Interviewer: What is the target?

Designer: The Gnk2-homologous domain of cysteine-rich receptor-like protein kinase 38 from Arabidopsis thaliana. The site lies mostly on its strands. All structures and binding outcomes here are computer predictions, not measurements.

Interviewer: The target sequence is: GFICVGSSFPTNSSYQKNRDSLFSTLSDKVTTNGGFYNASLDGVHVVGLCRRDYDRQGCINCVEESIRQIKTSCSNRVQSFHCNSDDRERVSCLVRTTDQST

The starting nanobody, numbered sequentially rather than by an antibody scheme, is: QVQLVESGGGLVQPGGSLRLSCAASGRSFSLESRNIMAWFRQAPGQGLEAVATIIGFGGFTYYADSVKGRFTISRDNSKNTLYLQMNSLRAEDTAVYYCAADSKSPRESAYWGQGTLVTVSS

We begin with G56S and F60Y in CDR2. Binder G56 has no steady contact, while F60 touches target L49 and R51. Is the mutant predicted to attach better?

Designer: Yes, and it becomes the template, the running best that mutations are made on and compared with. Y60 touches target F36 and L49, and binder S56 makes no lasting contact. Binder F57 gains target C83, and binder D65 hydrogen-bonds to target S101. Neither mutation can be credited alone.

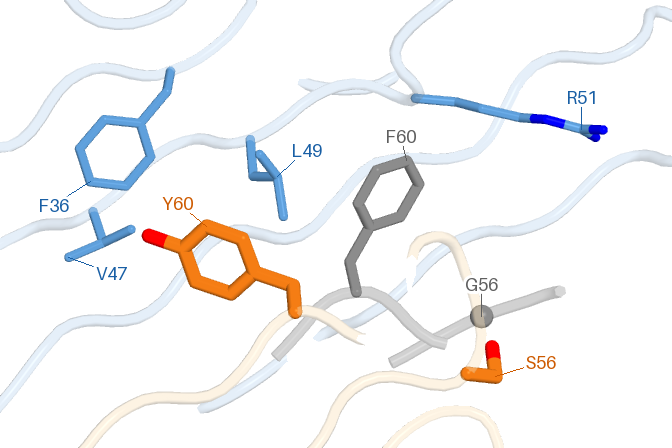
G56S and F60Y are shown with target F36, L49 and R51, old side chains in gray, new ones in orange and target residues in blue. Each close-up shows one of several predicted models, with close polar atoms joined by dashes; the discussion ignores those that don't recur across predictions.

Interviewer: F57, in CDR2, rests against target L49, R51, C83, S92 and C93. Would F57L be worth keeping?

Designer: No, predicted binding declines sharply. No reliable bound arrangement emerges. Leucine is hydrophobic too, but probably cannot replace the broad, flat ring.

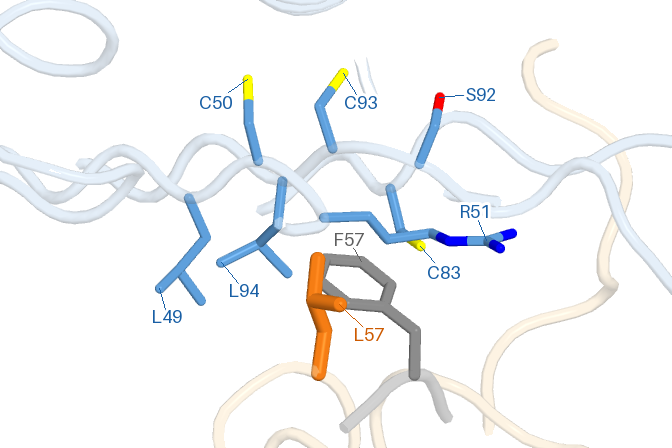
F57L with target L49, R51 and C83.

Interviewer: Is F57M, at that same patch, predicted to strengthen or weaken binding?

Designer: Predicted to weaken it greatly. The binder's placement is again uncertain, suggesting that a flexible chain is no substitute either.

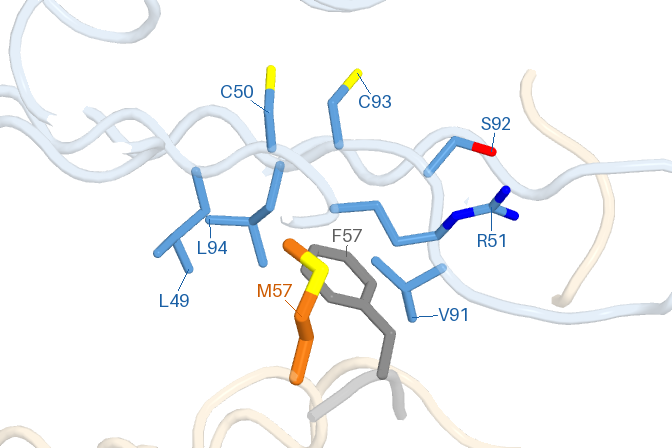
F57M with target L49, R51 and S92.

Interviewer: Y60D replaces the ring touching target F36 and L49. Would skipping it mean missing a better binder?

Designer: No, predicted binding falls steeply, with no convincing docked position. A short, charged side chain probably suits those hydrophobic neighbors poorly.

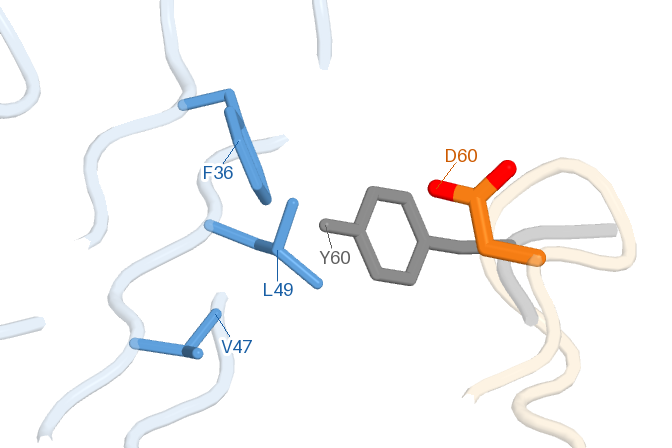
Y60D with target F36, V47 and L49.

Interviewer: I55, in CDR2, touches target L94. If we pair I55V with F57L, should we expect improvement?

Designer: No, expect a large decline. The binder cannot be placed reliably, but F57L does that alone, so valine's effect is unknown.

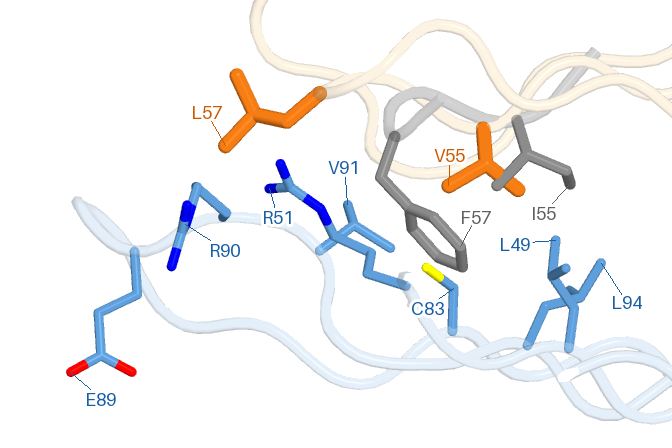
I55V and F57L with target L49, R51 and L94.

Interviewer: Y62, in CDR2, contacts target F36, V47 and R96. Does the binder attach better after Y62L?

Designer: Yes, far better in the prediction, and this becomes the template. L62 keeps only target F36, and binder A50 and D65 lose hydrogen bonds. However, binder Y60 now reaches target R51 and hydrogen-bonds to the R52 backbone. The smaller residue may let CDR2 settle more favorably.

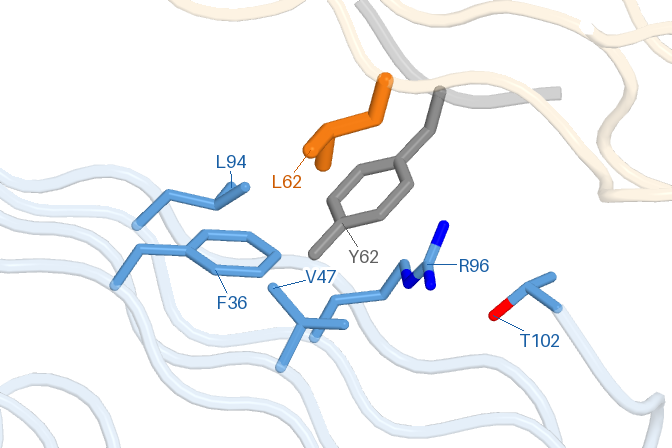
Y62L with target F36, V47 and R96.

Interviewer: N35, in CDR1, hydrogen-bonds to the target's G1 backbone and touches C83. Would N35W be worth adopting together with F57I?

Designer: No, modelled binding drops heavily. W35 spreads over target C83, S85 and S92 without that hydrogen bond, and I57 loses target C83. Either loss could matter.

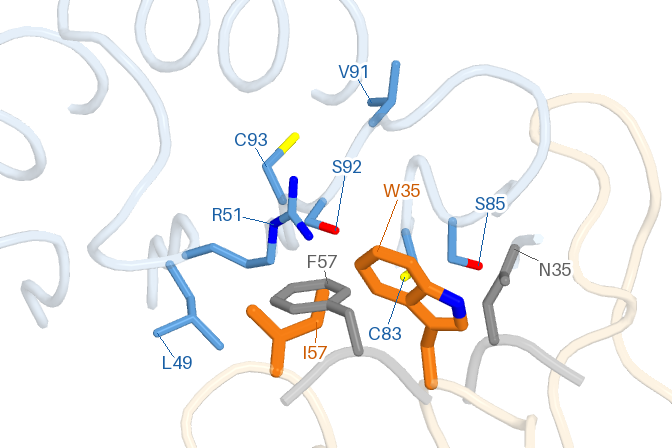
N35W and F57I with target R51, C83 and S85.

Interviewer: P106, in CDR3, lies against target F2. Does P106V strengthen or weaken predicted binding?

Designer: It is predicted to weaken it greatly. Valine meets target S73 instead. Proline's rigidity may help hold the loop against target F2.

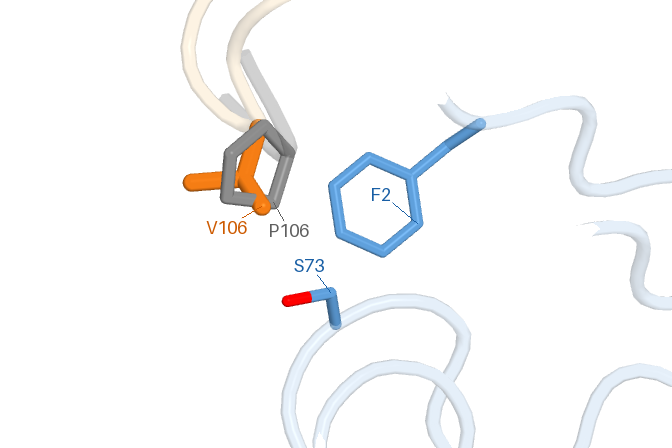
P106V with target F2 and S73.

Interviewer: This round combines N35V and I36W in CDR1, where I36 touches target I3, F81, H82, C83 and L94. Would omitting it overlook a better binder?

Designer: No, computed binding is far worse. V35 keeps target C83 but loses the hydrogen bond, and W36 loses target F81 and H82. Tryptophan may be too bulky, though the effects cannot be separated.

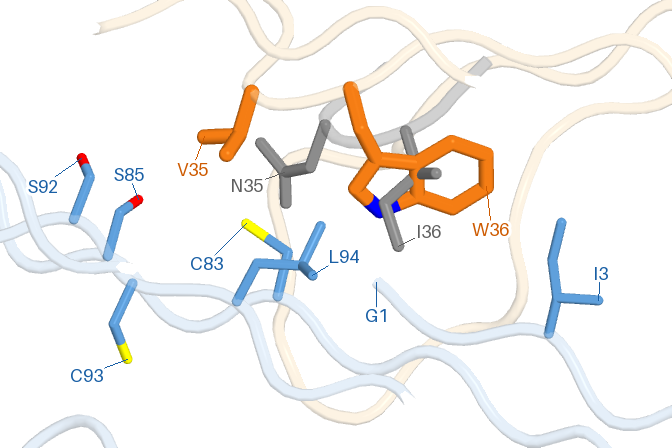
N35V and I36W with target G1, I3 and C83.

Interviewer: D102, in CDR3, touches target G1 and F2. Should we expect D102M with F57V to improve the binder?

Designer: No, expect a steep decline. The binder shifts, with M102 adding target I3, F81 and C83, and V57 touching only target R51 and V91. Binder R34 also approaches target R90, and their positive charges may repel.

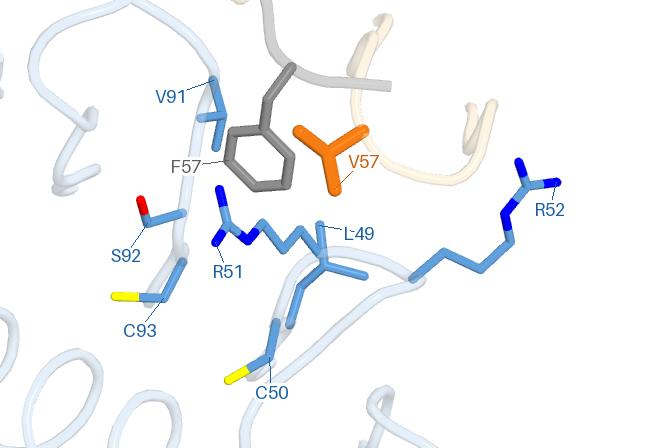
F57V with target L49, R51 and V91.

Interviewer: I36F and F57V change two residues that both touch target C83. Does that binder attach better?

Designer: No, it is predicted to attach far less well. Binder F36 loses target H82, while V57 loses target C83 and C93. Binder N35 and Y60 lose their bonds to the target backbone, suggesting a disturbed fit.

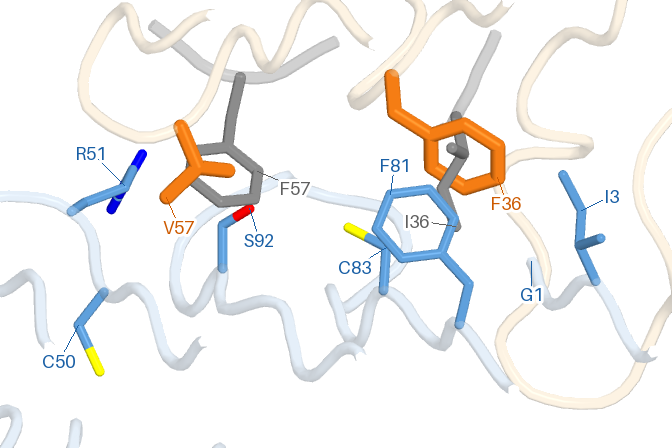
I36F and F57V with target I3, R51 and F81.

Interviewer: S103, in CDR3, pairs backbone to backbone with target F2. Would S103M plus F57N be worth keeping?

Designer: No, predicted binding declines greatly. M103 preserves the backbone bond, but N57 finds no stable partner. The missing ring is the likelier cause, though this round does not isolate it.

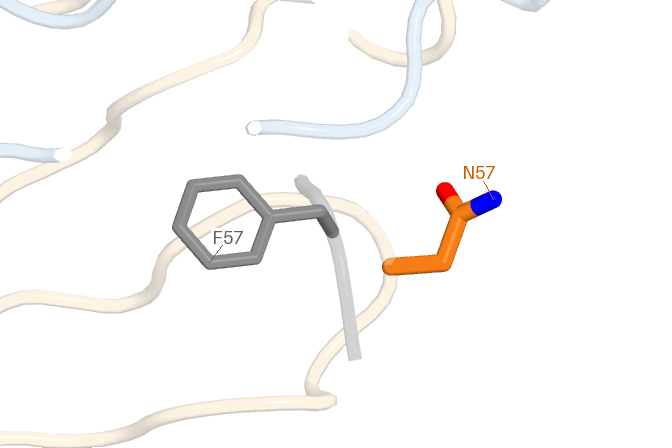
F57N, with the old binder laid onto the new pose and no target residue close enough to draw.

Interviewer: A101, in CDR3, only grazes target I3. Is A101W with N35L predicted to strengthen or weaken binding?

Designer: Predicted to weaken it severely. W101 makes no consistent contact, and L35 touches target C83, N84 and S85 without the G1 bond. Binder I36 and F57 both lose contacts, so the added bulk may unsettle its neighbors.

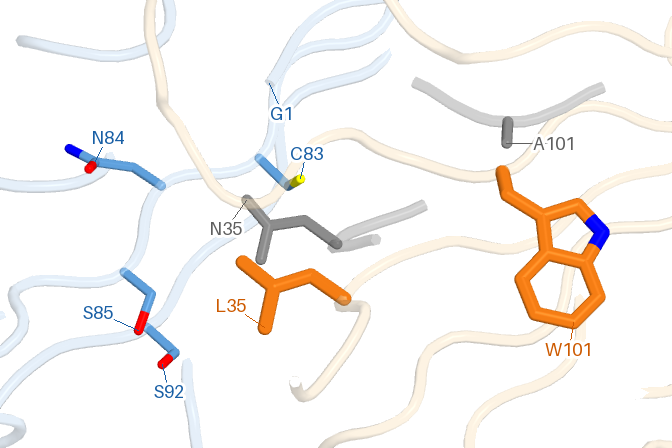
N35L and A101W with target G1, C83 and S85.

Interviewer: Next come I36Y and Y60W, replacing residues that touch target F81 and R52 respectively. Would passing over them cost us a better binder?

Designer: No, modelled binding declines. Y36 loses target H82. W60 touches target F36, L49 and R52 but lacks tyrosine's hydrogen bond to the R52 backbone. Either change could be responsible.

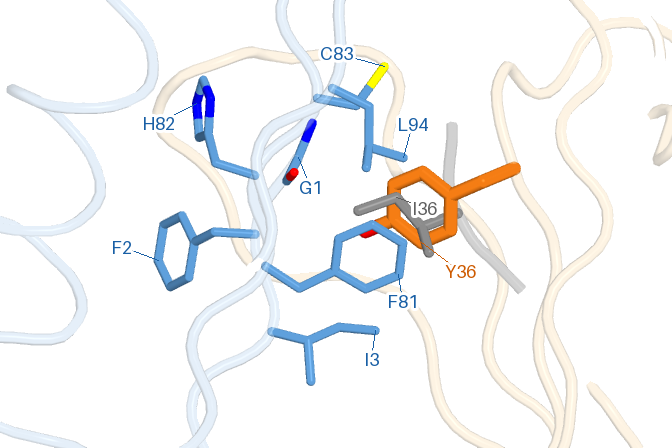
I36Y with target I3, F81 and H82.

Interviewer: Binder L62 leans on target F36. With L62F and F57I, should we expect improvement?

Designer: No, expect a large decline. F62 moves to target V47, I57 loses target L49 and C83, and binder Y60 loses its hydrogen bond. Restoring a ring at 62 may undo leucine's benefit, but F57I clouds that reading.

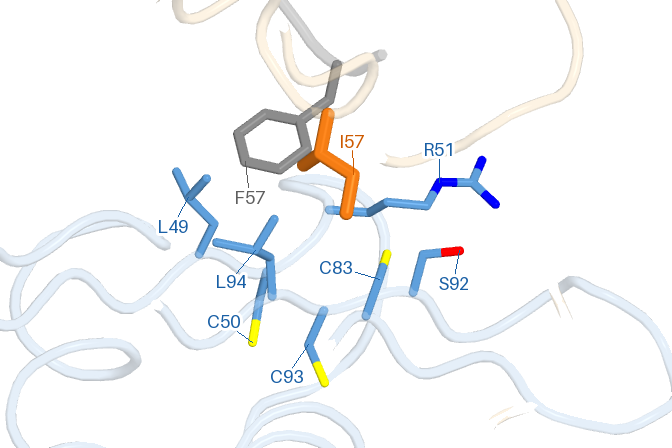
F57I and target L49, R51 and C83, with the old binder laid onto the new pose.

Interviewer: A110, in CDR3, sits against target I3. Does the binder attach better after A110L?

Designer: No, predicted attachment is much poorer. L110 adds target G1 and F2, including a backbone hydrogen bond, but the binder shifts and its I36 loses target I3 and F81. Leucine seems to gain local contact at CDR1's expense.

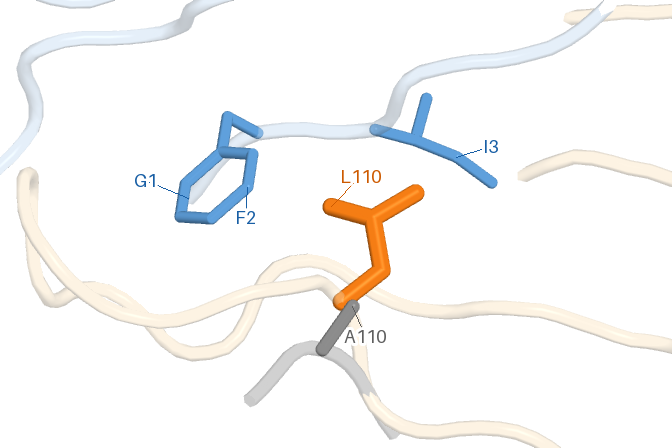
A110L and target G1, F2 and I3, with the old binder laid onto the new pose.

Interviewer: Would A110G, at that same spot, be worth adopting alongside F57Y?

Designer: No, computed binding falls sharply. G110 only brushes target F2. Y57 keeps target R51, touches V91 and hydrogen-bonds to R90, leaving most of phenylalanine's patch. The hydroxyl may redirect the ring, although glycine could also loosen CDR3.

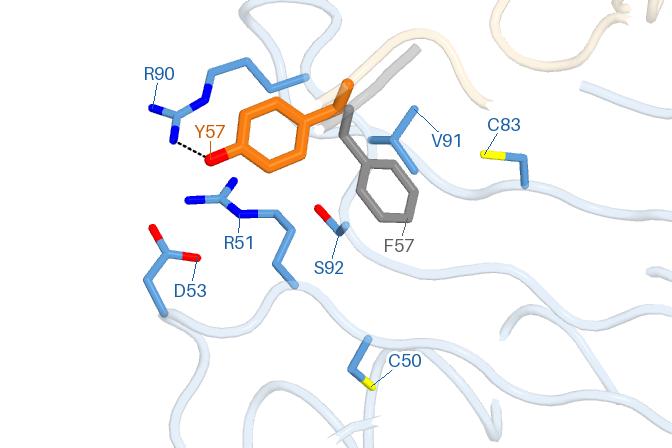
F57Y with target R51, R90 and V91.

Interviewer: D102L replaces the aspartate beside target G1 and F2. Is it predicted to strengthen or weaken binding?

Designer: Predicted to weaken it. L102 touches target G1, I3 and C83, while binder N35 loses its hydrogen bond and binder I36 loses target I3 and F81. Like methionine, leucine may intrude on CDR1's place.

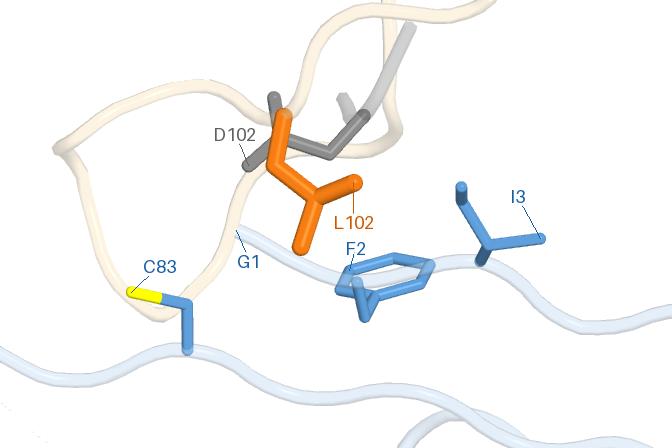
D102L with target G1, F2, I3 and C83.

Interviewer: Which design is best overall?

Designer: The template carrying G56S, F60Y and Y62L. It is predicted to bind far better than the start, with a confidently modelled interface. Its sequence is: QVQLVESGGGLVQPGGSLRLSCAASGRSFSLESRNIMAWFRQAPGQGLEAVATIISFGGYTLYADSVKGRFTISRDNSKNTLYLQMNSLRAEDTAVYYCAADSKSPRESAYWGQGTLVTVSS

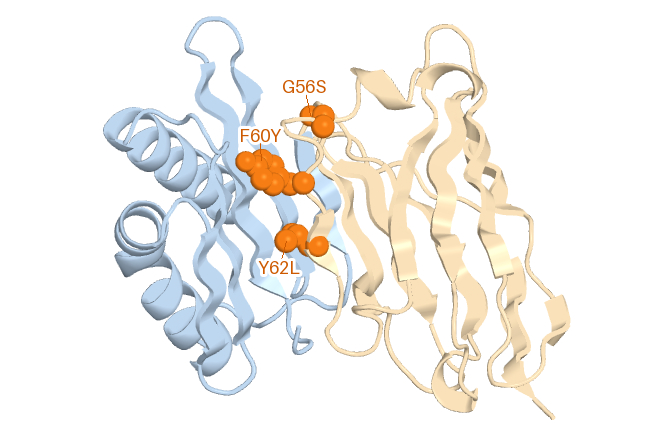
The final complex, with the target pale blue, the binder pale orange and the side chains changed by G56S, F60Y and Y62L as orange spheres.

Interviewer: What does this target want from a binder?

Designer: In CDR2, the predictions favor phenylalanine at 57, against target L49, R51, C83, S92 and C93. Every variant replacing it fares far worse, though only leucine and methionine are tried alone. They also favor tyrosine at 60, bonding to the target's R52 backbone, and leucine rather than tyrosine at 62.

In CDR1, they favor polar N35 by target G1 and aliphatic I36 on target I3 and F81, although that evidence comes from paired mutations. In CDR3, they favor D102, rigid P106 and small A110 along the target's first residues, where binder S103 pairs through its backbone.

They argue against aspartate at 60 and larger hydrophobic side chains at 102 or 110, whose new contacts appear to displace existing ones.